# Side-chain replacements in a nanobody against endoribonuclease YbeY

The target is endoribonuclease YbeY from an Actinomycetes bacterium.

Target sequence: MTVELVNRSGALIPENEIVSLIDFGIGYMELNPECEISMSFVDVQEMEELHIKWMQEDGPTDVLSFPMDMPEKKGDVVTLGDIVISPAVAAKQALDAGHSTEHEMYILVTHGLLHILGYDHADKDEEKIMFALQEKIVEEWKNK

Starting nanobody sequence: EVQLVESGGGLVQAGGSLRLSCVASGIDISGLSLAWYRQPPGNERDWVATIPPRPTFYADSVKGRFTVSRDNAKNTLYLQMNSLEPEDTATYYCWDYRRRIWGQGTLVTVSS

Here is the predicted structure of the unmutated complex.
Amino acid sequence: MTVELVNRSGALIPENEIVSLIDFGIGYMELNPECEISMSFVDVQEMEELHIKWMQEDGPTDVLSFPMDMPEKKGDVVTLGDIVISPAVAAKQALDAGHSTEHEMYILVTHGLLHILGYDHADKDEEKIMFALQEKIVEEWKNK
Amino acid sequence: EVQLVESGGGLVQAGGSLRLSCVASGIDISGLSLAWYRQPPGNERDWVATIPPRPTFYADSVKGRFTVSRDNAKNTLYLQMNSLEPEDTATYYCWDYRRRIWGQGTLVTVSS
Repeated sequence: MTVELVNRSGALIPENEIVSLIDFGIGYMELNPECEISMSFVDVQEMEELHIKWMQEDGPTDVLSFPMDMPEKKGDVVTLGDIVISPAVAAKQALDAGHSTEHEMYILVTHGLLHILGYDHADKDEEKIMFALQEKIVEEWKNK
Repeated sequence: EVQLVESGGGLVQAGGSLRLSCVASGIDISGLSLAWYRQPPGNERDWVATIPPRPTFYADSVKGRFTVSRDNAKNTLYLQMNSLEPEDTATYYCWDYRRRIWGQGTLVTVSS
């Protein structure tokens, strides 16, 4: 089982699609398909607590990523990391952006995956590449 | 110990070609996103290209002239540079996104 998903948020989430997207993303990035990711969907209160505890920042955020291991040898199976998402924050962002909450969650899931793999958006070029890759992965996943 | 070692730089006339290599050790590059950067003399480091497993991304200034590729069996990243211009003169570095490390660089000088 490559994706362990736990929904503690109380919101309805597209669990099957999200598991499918992460599996697709692992394959897209040419990692061993047996590599593992843990995903948690949490309410606003839990997200705020995690944000303070791990980032020392107030308020909830949309996604937190906790990188763990990367393969050292070809074919290694590792636990890549943990992704935590707030569906409530995602819904608010989706409304502001003018698209569905489901689409926003697909973007955030893929964003979390890329962070675990080492992408960042600290500078303009890295940000451009990360967001282009996010969009490409989600687009190709939808058209598979 | 994780290392990235670039090679293949040198002096080339404008219009010429070079192929750079970046050999990785201590990590398996399969599934990694890697990049080429360059630092012209006296200037900041510029992004050249990034290769996730797919697709490859290029800076506008090198599109159509440069090609990044990887050979996962040899744990090596390549940069094929064609139609070189004096403005391509720089020290070229490979970069690993996950560990955020650079290689030591290889100097390319393009003479007119």

All structures and binding outcomes described here are computed predictions, not measurements.

## Step 1: S33K+F57N

Following S33K+F57N, the nanobody is predicted to bind more weakly, so the starting design remains the incumbent. Its Ser33, in CDR1, hydrogen-bonds to target Tyr119, while Phe57, in CDR2, lies against target Ile129, Ala132 and Leu133. The variant cannot be placed reliably. Lysine may crowd the serine's site, or polar asparagine may suit the hydrophobic patch poorly.

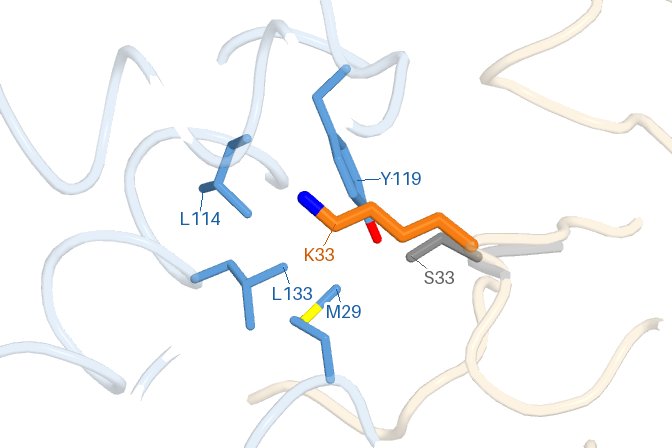
S33K is laid onto the earlier pose near target Tyr119 and Leu133, with the old side chain gray, the new one orange and target residues blue. Each close-up shows one of several predicted models, with close polar atoms joined by dashes; the discussion ignores those that don't recur across predictions.

## Step 2: P53Y

According to the prediction, the P53Y variant binds worse than the incumbent and is set aside. Pro53 in CDR2 rests against target Met29 and Glu30. With tyrosine there is no dependable pose, perhaps because a large aromatic ring does not fit where compact proline does.

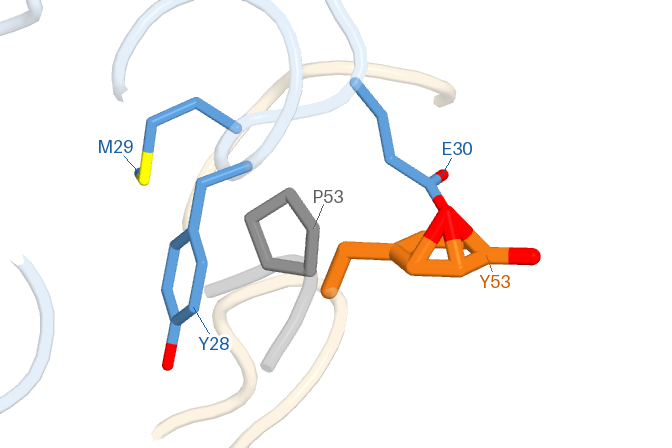
P53Y is shown beside target Tyr28, Met29 and Glu30.

## Step 3: Y97D

Applied to the incumbent, Y97D disfavors predicted binding, so tyrosine stays. In CDR3, Tyr97 packs against target Tyr119 and Glu126. The variant's placement is uncertain, but aspartate would plausibly give up aromatic packing while bringing negative charge toward that glutamate.

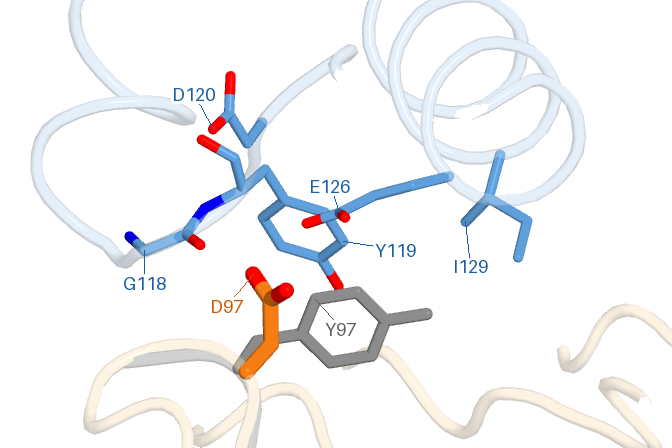
Y97D is overlaid on the earlier pose near target Tyr119, Asp120 and Glu126.

## Step 4: G31R+P55D

Relative to the incumbent, G31R+P55D weakens the modelled association and is dropped. Gly31 in CDR1 only grazes target Met29 and Glu30, and Pro55 in CDR2 only brushes target Tyr28, Leu133 and Lys136. Adding charged side chains at both marginal sites leaves no trustworthy pose, and the contacts do not reveal which is responsible.

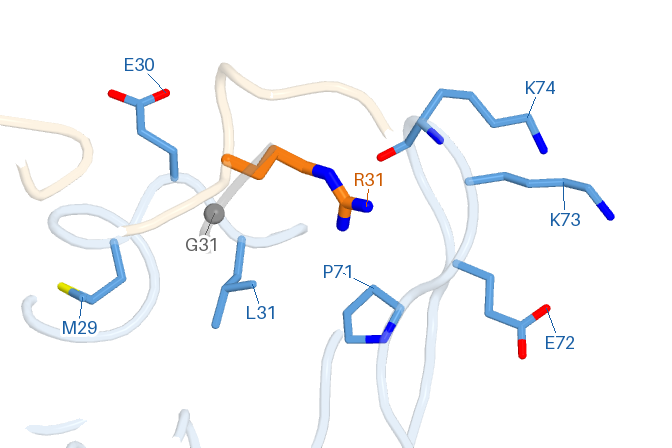
G31R is shown with target Met29 to Leu31 and Pro71 to Lys74.

## Step 5: L32Q+P55V

L32Q+P55V seems to enhance predicted affinity greatly, and the variant becomes the incumbent. Binder Val55 now packs against target Lys136, which proline hardly reached, possibly using the hydrocarbon part of the lysine. In CDR1, Gln32 skims target Met70, as leucine did, and also Pro71.

Other binder residues adjust. Arg99 gains a hydrogen bond to the backbone of target Pro71, Arg54 trades its backbone hydrogen bond with target Tyr28 for a bond to the backbone of Gly27, and Tyr97 exchanges target Glu126 for Gly118. The benefit may be spread over these changes, and neither replacement can be credited alone.

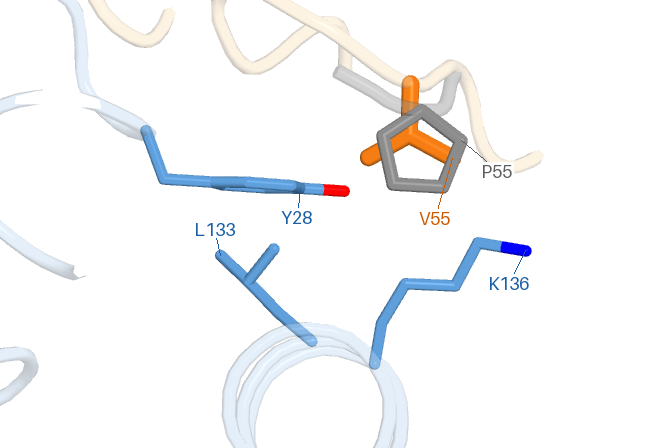
P55V is shown with target Tyr28, Leu133 and Lys136.

## Step 6: G26V+D28Y

The computed effect of G26V+D28Y on binding is negative, and the incumbent stands. Asp28 in CDR1 holds a target loop through a backbone-to-backbone hydrogen bond with Glu72, packing against Lys73 and a hydrogen bond to the backbone of Lys74. Tyrosine keeps only the packing. Binder Val26 makes no lasting contact where glycine grazed target Glu72. The lost hydrogen bonds are a likely cause, although the replacements are not tested separately.

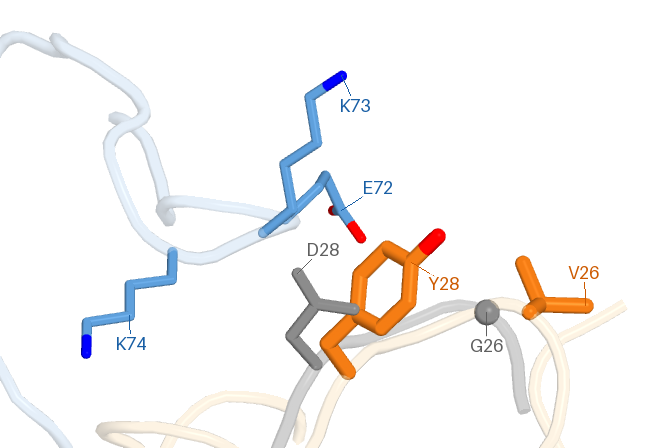
G26V and D28Y are shown beside target Glu72, Lys73 and Lys74.

## Step 7: D28S+P52K

Following D28S+P52K, the nanobody is expected to bind far more weakly, and neither replacement is kept. Binder Asp28 holds the loop just described, while Pro52 in CDR2 sits against target Leu133. No reliable pose emerges. Serine removes a negative charge beside the target's lysines, and the new lysine puts a charge by a hydrophobic surface, so either could contribute.

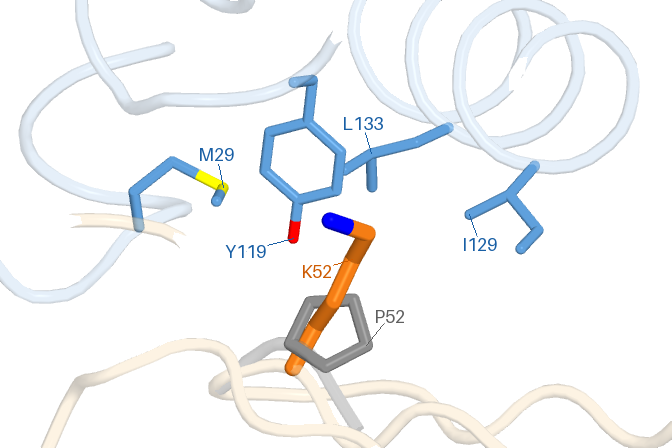
P52K is laid onto the earlier pose among target Met29, Tyr119, Ile129 and Leu133.

## Step 8: S30Y

According to the prediction, the S30Y variant binds better than the incumbent and takes its place. Ser30 in CDR1 contacts target Lys74, and tyrosine keeps that contact while also reaching target Glu30. The larger side chain probably helps by spanning two target loops.

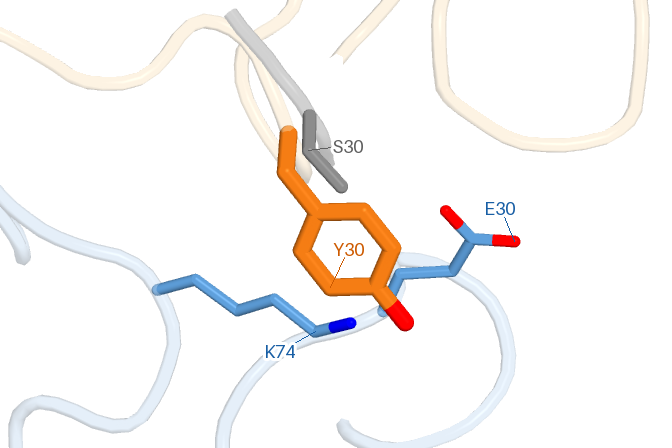
S30Y is shown with target Glu30 and Lys74.

## Step 9: F57I

Applied to the incumbent, F57I disfavors modelled binding, so phenylalanine stays. Both side chains meet target Ala132 and Leu133. Binder Pro52 gains contact with target Met29 and binder Val55 with target Tyr28, but binder Arg54 loses a hydrogen bond that the incumbent makes to the Tyr28 backbone. Hydrophobicity alone appears insufficient here, and the flat ring may seat CDR2 better than a branched chain.

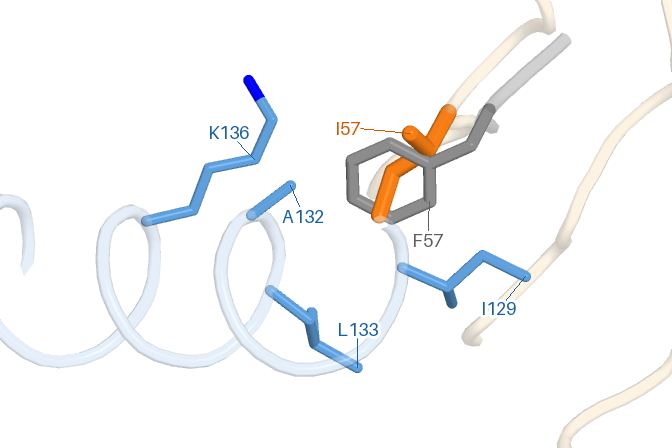
F57I is shown against target Ile129, Ala132, Leu133 and Lys136.

## Step 10: P53N+R98W

Relative to the incumbent, P53N+R98W greatly weakens the predicted association and is discarded. Binder Asn53 hydrogen-bonds to the backbone of target Tyr28 but gives up proline's contact with Met29. In CDR3, Arg98 hydrogen-bonds to the backbones of target Met68 and Ile116 and leans on Met70 and Leu117. Tryptophan loses those bonds while extending the packing to target Leu31 and Pro71.

Binder Tyr30 also leaves target Glu30, and binder Arg54 loses its bonds to the backbones of target Gly27 and Tyr28. This step alone cannot divide the cost between the replacements.

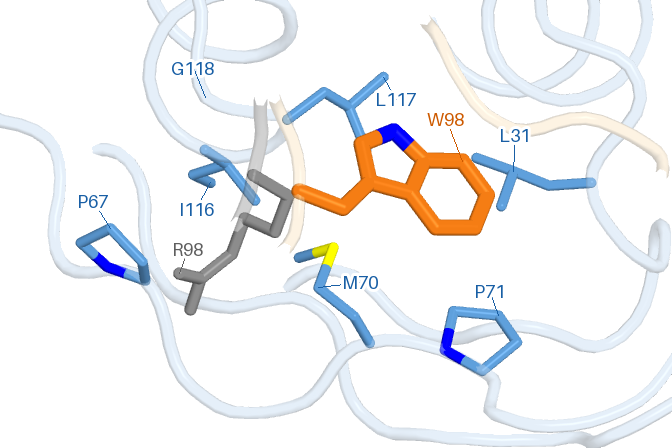
R98W is shown among target Leu31, Met70, Pro71, Ile116 and Leu117.

## Step 11: P53N

P53N alone seems to diminish predicted affinity sharply, leaving the incumbent in place. Asparagine again bonds to the backbone of target Tyr28, and it packs against Tyr28 and Glu30 but not Met29. Binder Arg54 again loses its bonds to target Gly27 and Tyr28. This replacement is therefore enough for a large loss, perhaps because rigid proline positions its neighbor. A new hydrogen bond need not repay what it displaces.

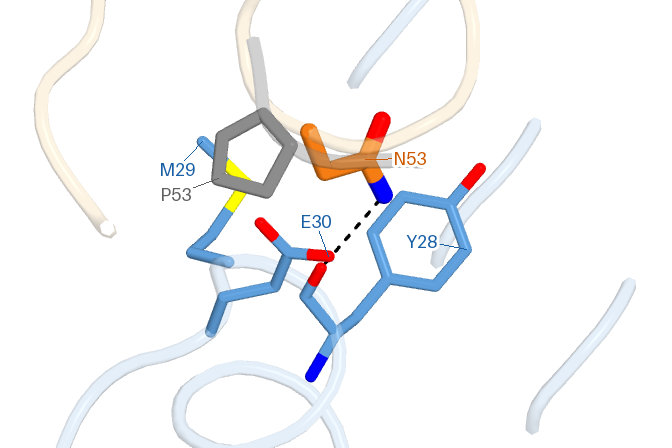
P53N is shown with target Tyr28, Met29 and Glu30.

## Step 12: P53W

The predicted effect of P53W on binding is strongly negative, and proline is retained. Where the incumbent fits against target Met29 and Glu30, the variant finds no convincing arrangement. Tyrosine, asparagine and tryptophan differ in size and polarity, yet all lack proline's compact, backbone-constraining ring, which may be what matters.

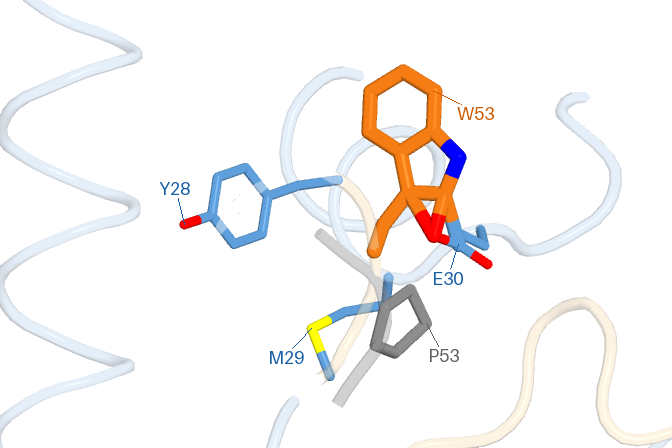
P53W is shown next to target Tyr28, Met29 and Glu30.

## Step 13: F57I+R98W

Following F57I+R98W, the nanobody is modelled to bind far more weakly, and the incumbent holds. Binder Ile57 touches target Ile129 instead of Ala132 and Leu133. Binder Trp98 again gives up arginine's hydrogen bonds and lies against target Leu31, Met70, Pro71 and Leu117.

Elsewhere, binder Ile27 leaves target Glu72, and binder Arg54 loses its bond to the target Tyr28 backbone and a salt bridge with Glu30. The drop exceeds that of F57I alone, suggesting that tryptophan adds a cost in this combination.

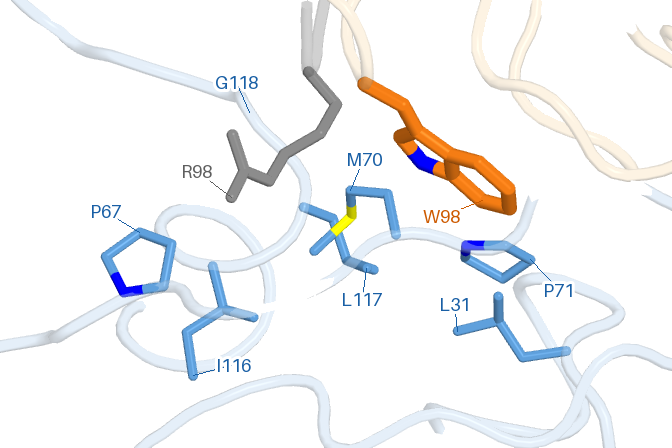
R98W is shown near target Leu31, Pro67, Met70, Pro71 and Leu117.

## Step 14: G31D+R98L

According to the prediction, the G31D+R98L variant binds better than the incumbent and succeeds it. Binder Leu98 forfeits arginine's hydrogen bonds and nestles against target Leu31, Met70, Pro71 and Leu117. Tryptophan reaches the same hydrophobic residues, but smaller leucine may fit with less disruption. Binder Asp31 presses against target Glu30, a close pairing of like charges that does not explain a gain.

Binder Gln32 gains a hydrogen bond to the target Glu30 backbone, binder Pro53 reaches target Tyr28, and binder Arg100 reaches target Pro67. Binder Arg54 and Arg100 lose bonds to the backbones of target Gly27 and Gly118, respectively. Neither replacement is tested alone, so the credit belongs to the pair.

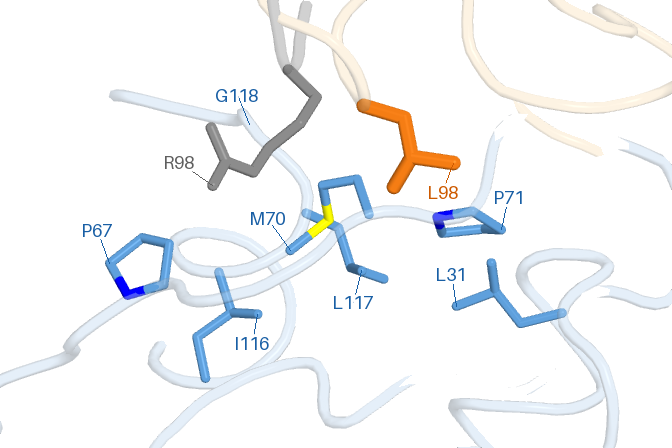
R98L is shown among target Leu31, Met70, Pro71 and Leu117.

## Step 15: D31R

Applied to the incumbent, D31R strongly disfavors predicted binding, so aspartate stays. Binder Asp31 lies against target Glu30, and simple charge pairing would favor arginine. Yet the variant has no reliable pose, as with the arginine variant in step 4. The old contact does not explain this, though arginine's bulk or repulsion from target Lys73 and Lys74 might.

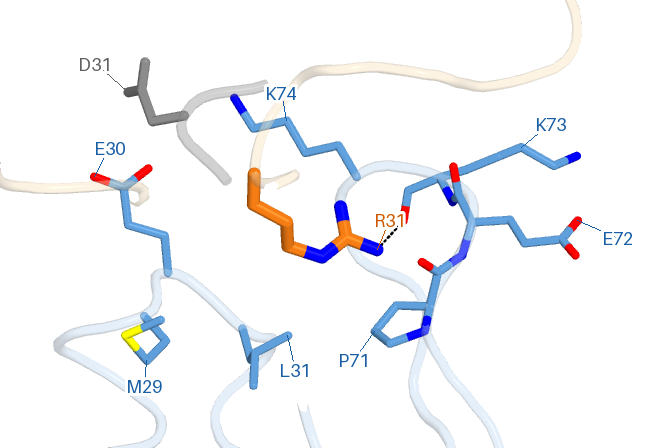
D31R is shown with target Glu30, Glu72, Lys73 and Lys74.

## The final design

The best design comes from step 14 and carries S30Y+G31D+L32Q+P55V+R98L. It is predicted to bind far better than the starting nanobody, and its interface is modelled with confidence.

Final sequence: EVQLVESGGGLVQAGGSLRLSCVASGIDIYDQSLAWYRQPPGNERDWVATIPPRVTFYADSVKGRFTVSRDNAKNTLYLQMNSLEPEDTATYYCWDYLRRIWGQGTLVTVSS

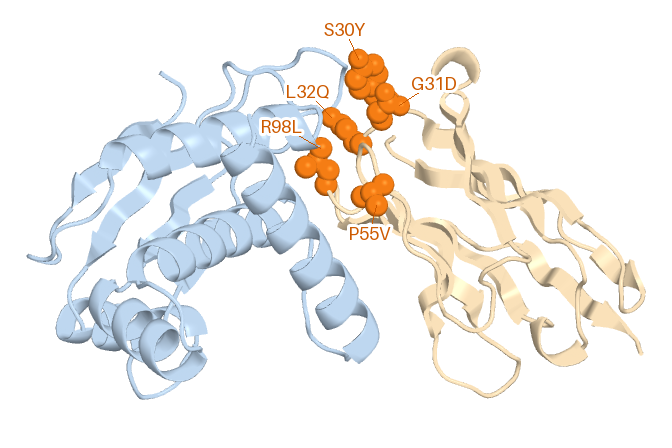
The whole final complex is shown with the target pale blue, the binder pale orange and side chains that differ from the start as orange spheres.

## What this target wants from a binder

In CDR1, the predictions favor Asp28 hydrogen-bonding along the target loop from Glu72 to Lys74, a tyrosine at position 30 against target Lys74, and small, polar Ser33 at target Tyr119. The evidence for Asp28 and Ser33 comes from contacts and paired replacements, and binder Asp31 and Gln32 are likewise favored only as members of pairs.

In CDR2, they favor Pro53 against target Tyr28 to Glu30, beside binder Arg54 and its salt bridge to target Glu140. The target helix from Asp125 to Lys136 takes largely nonpolar partners: framework Trp47, Thr50, Pro52, Val55 and aromatic Phe57.

In CDR3, they favor aromatic Tyr97 at target Tyr119 and, in company with binder Asp31, medium-sized hydrophobic Leu98 at target Leu31, Met70, Pro71 and Leu117. Binder Arg99 and Arg100 supply hydrogen bonds to the target backbone.

The predictions argue against replacing binder Pro53, and against arginine at position 31, isoleucine at 57 and aspartate at 97. On paired evidence only, they also discourage tryptophan at 98, lysine at 33 or 52, and giving up Asp28.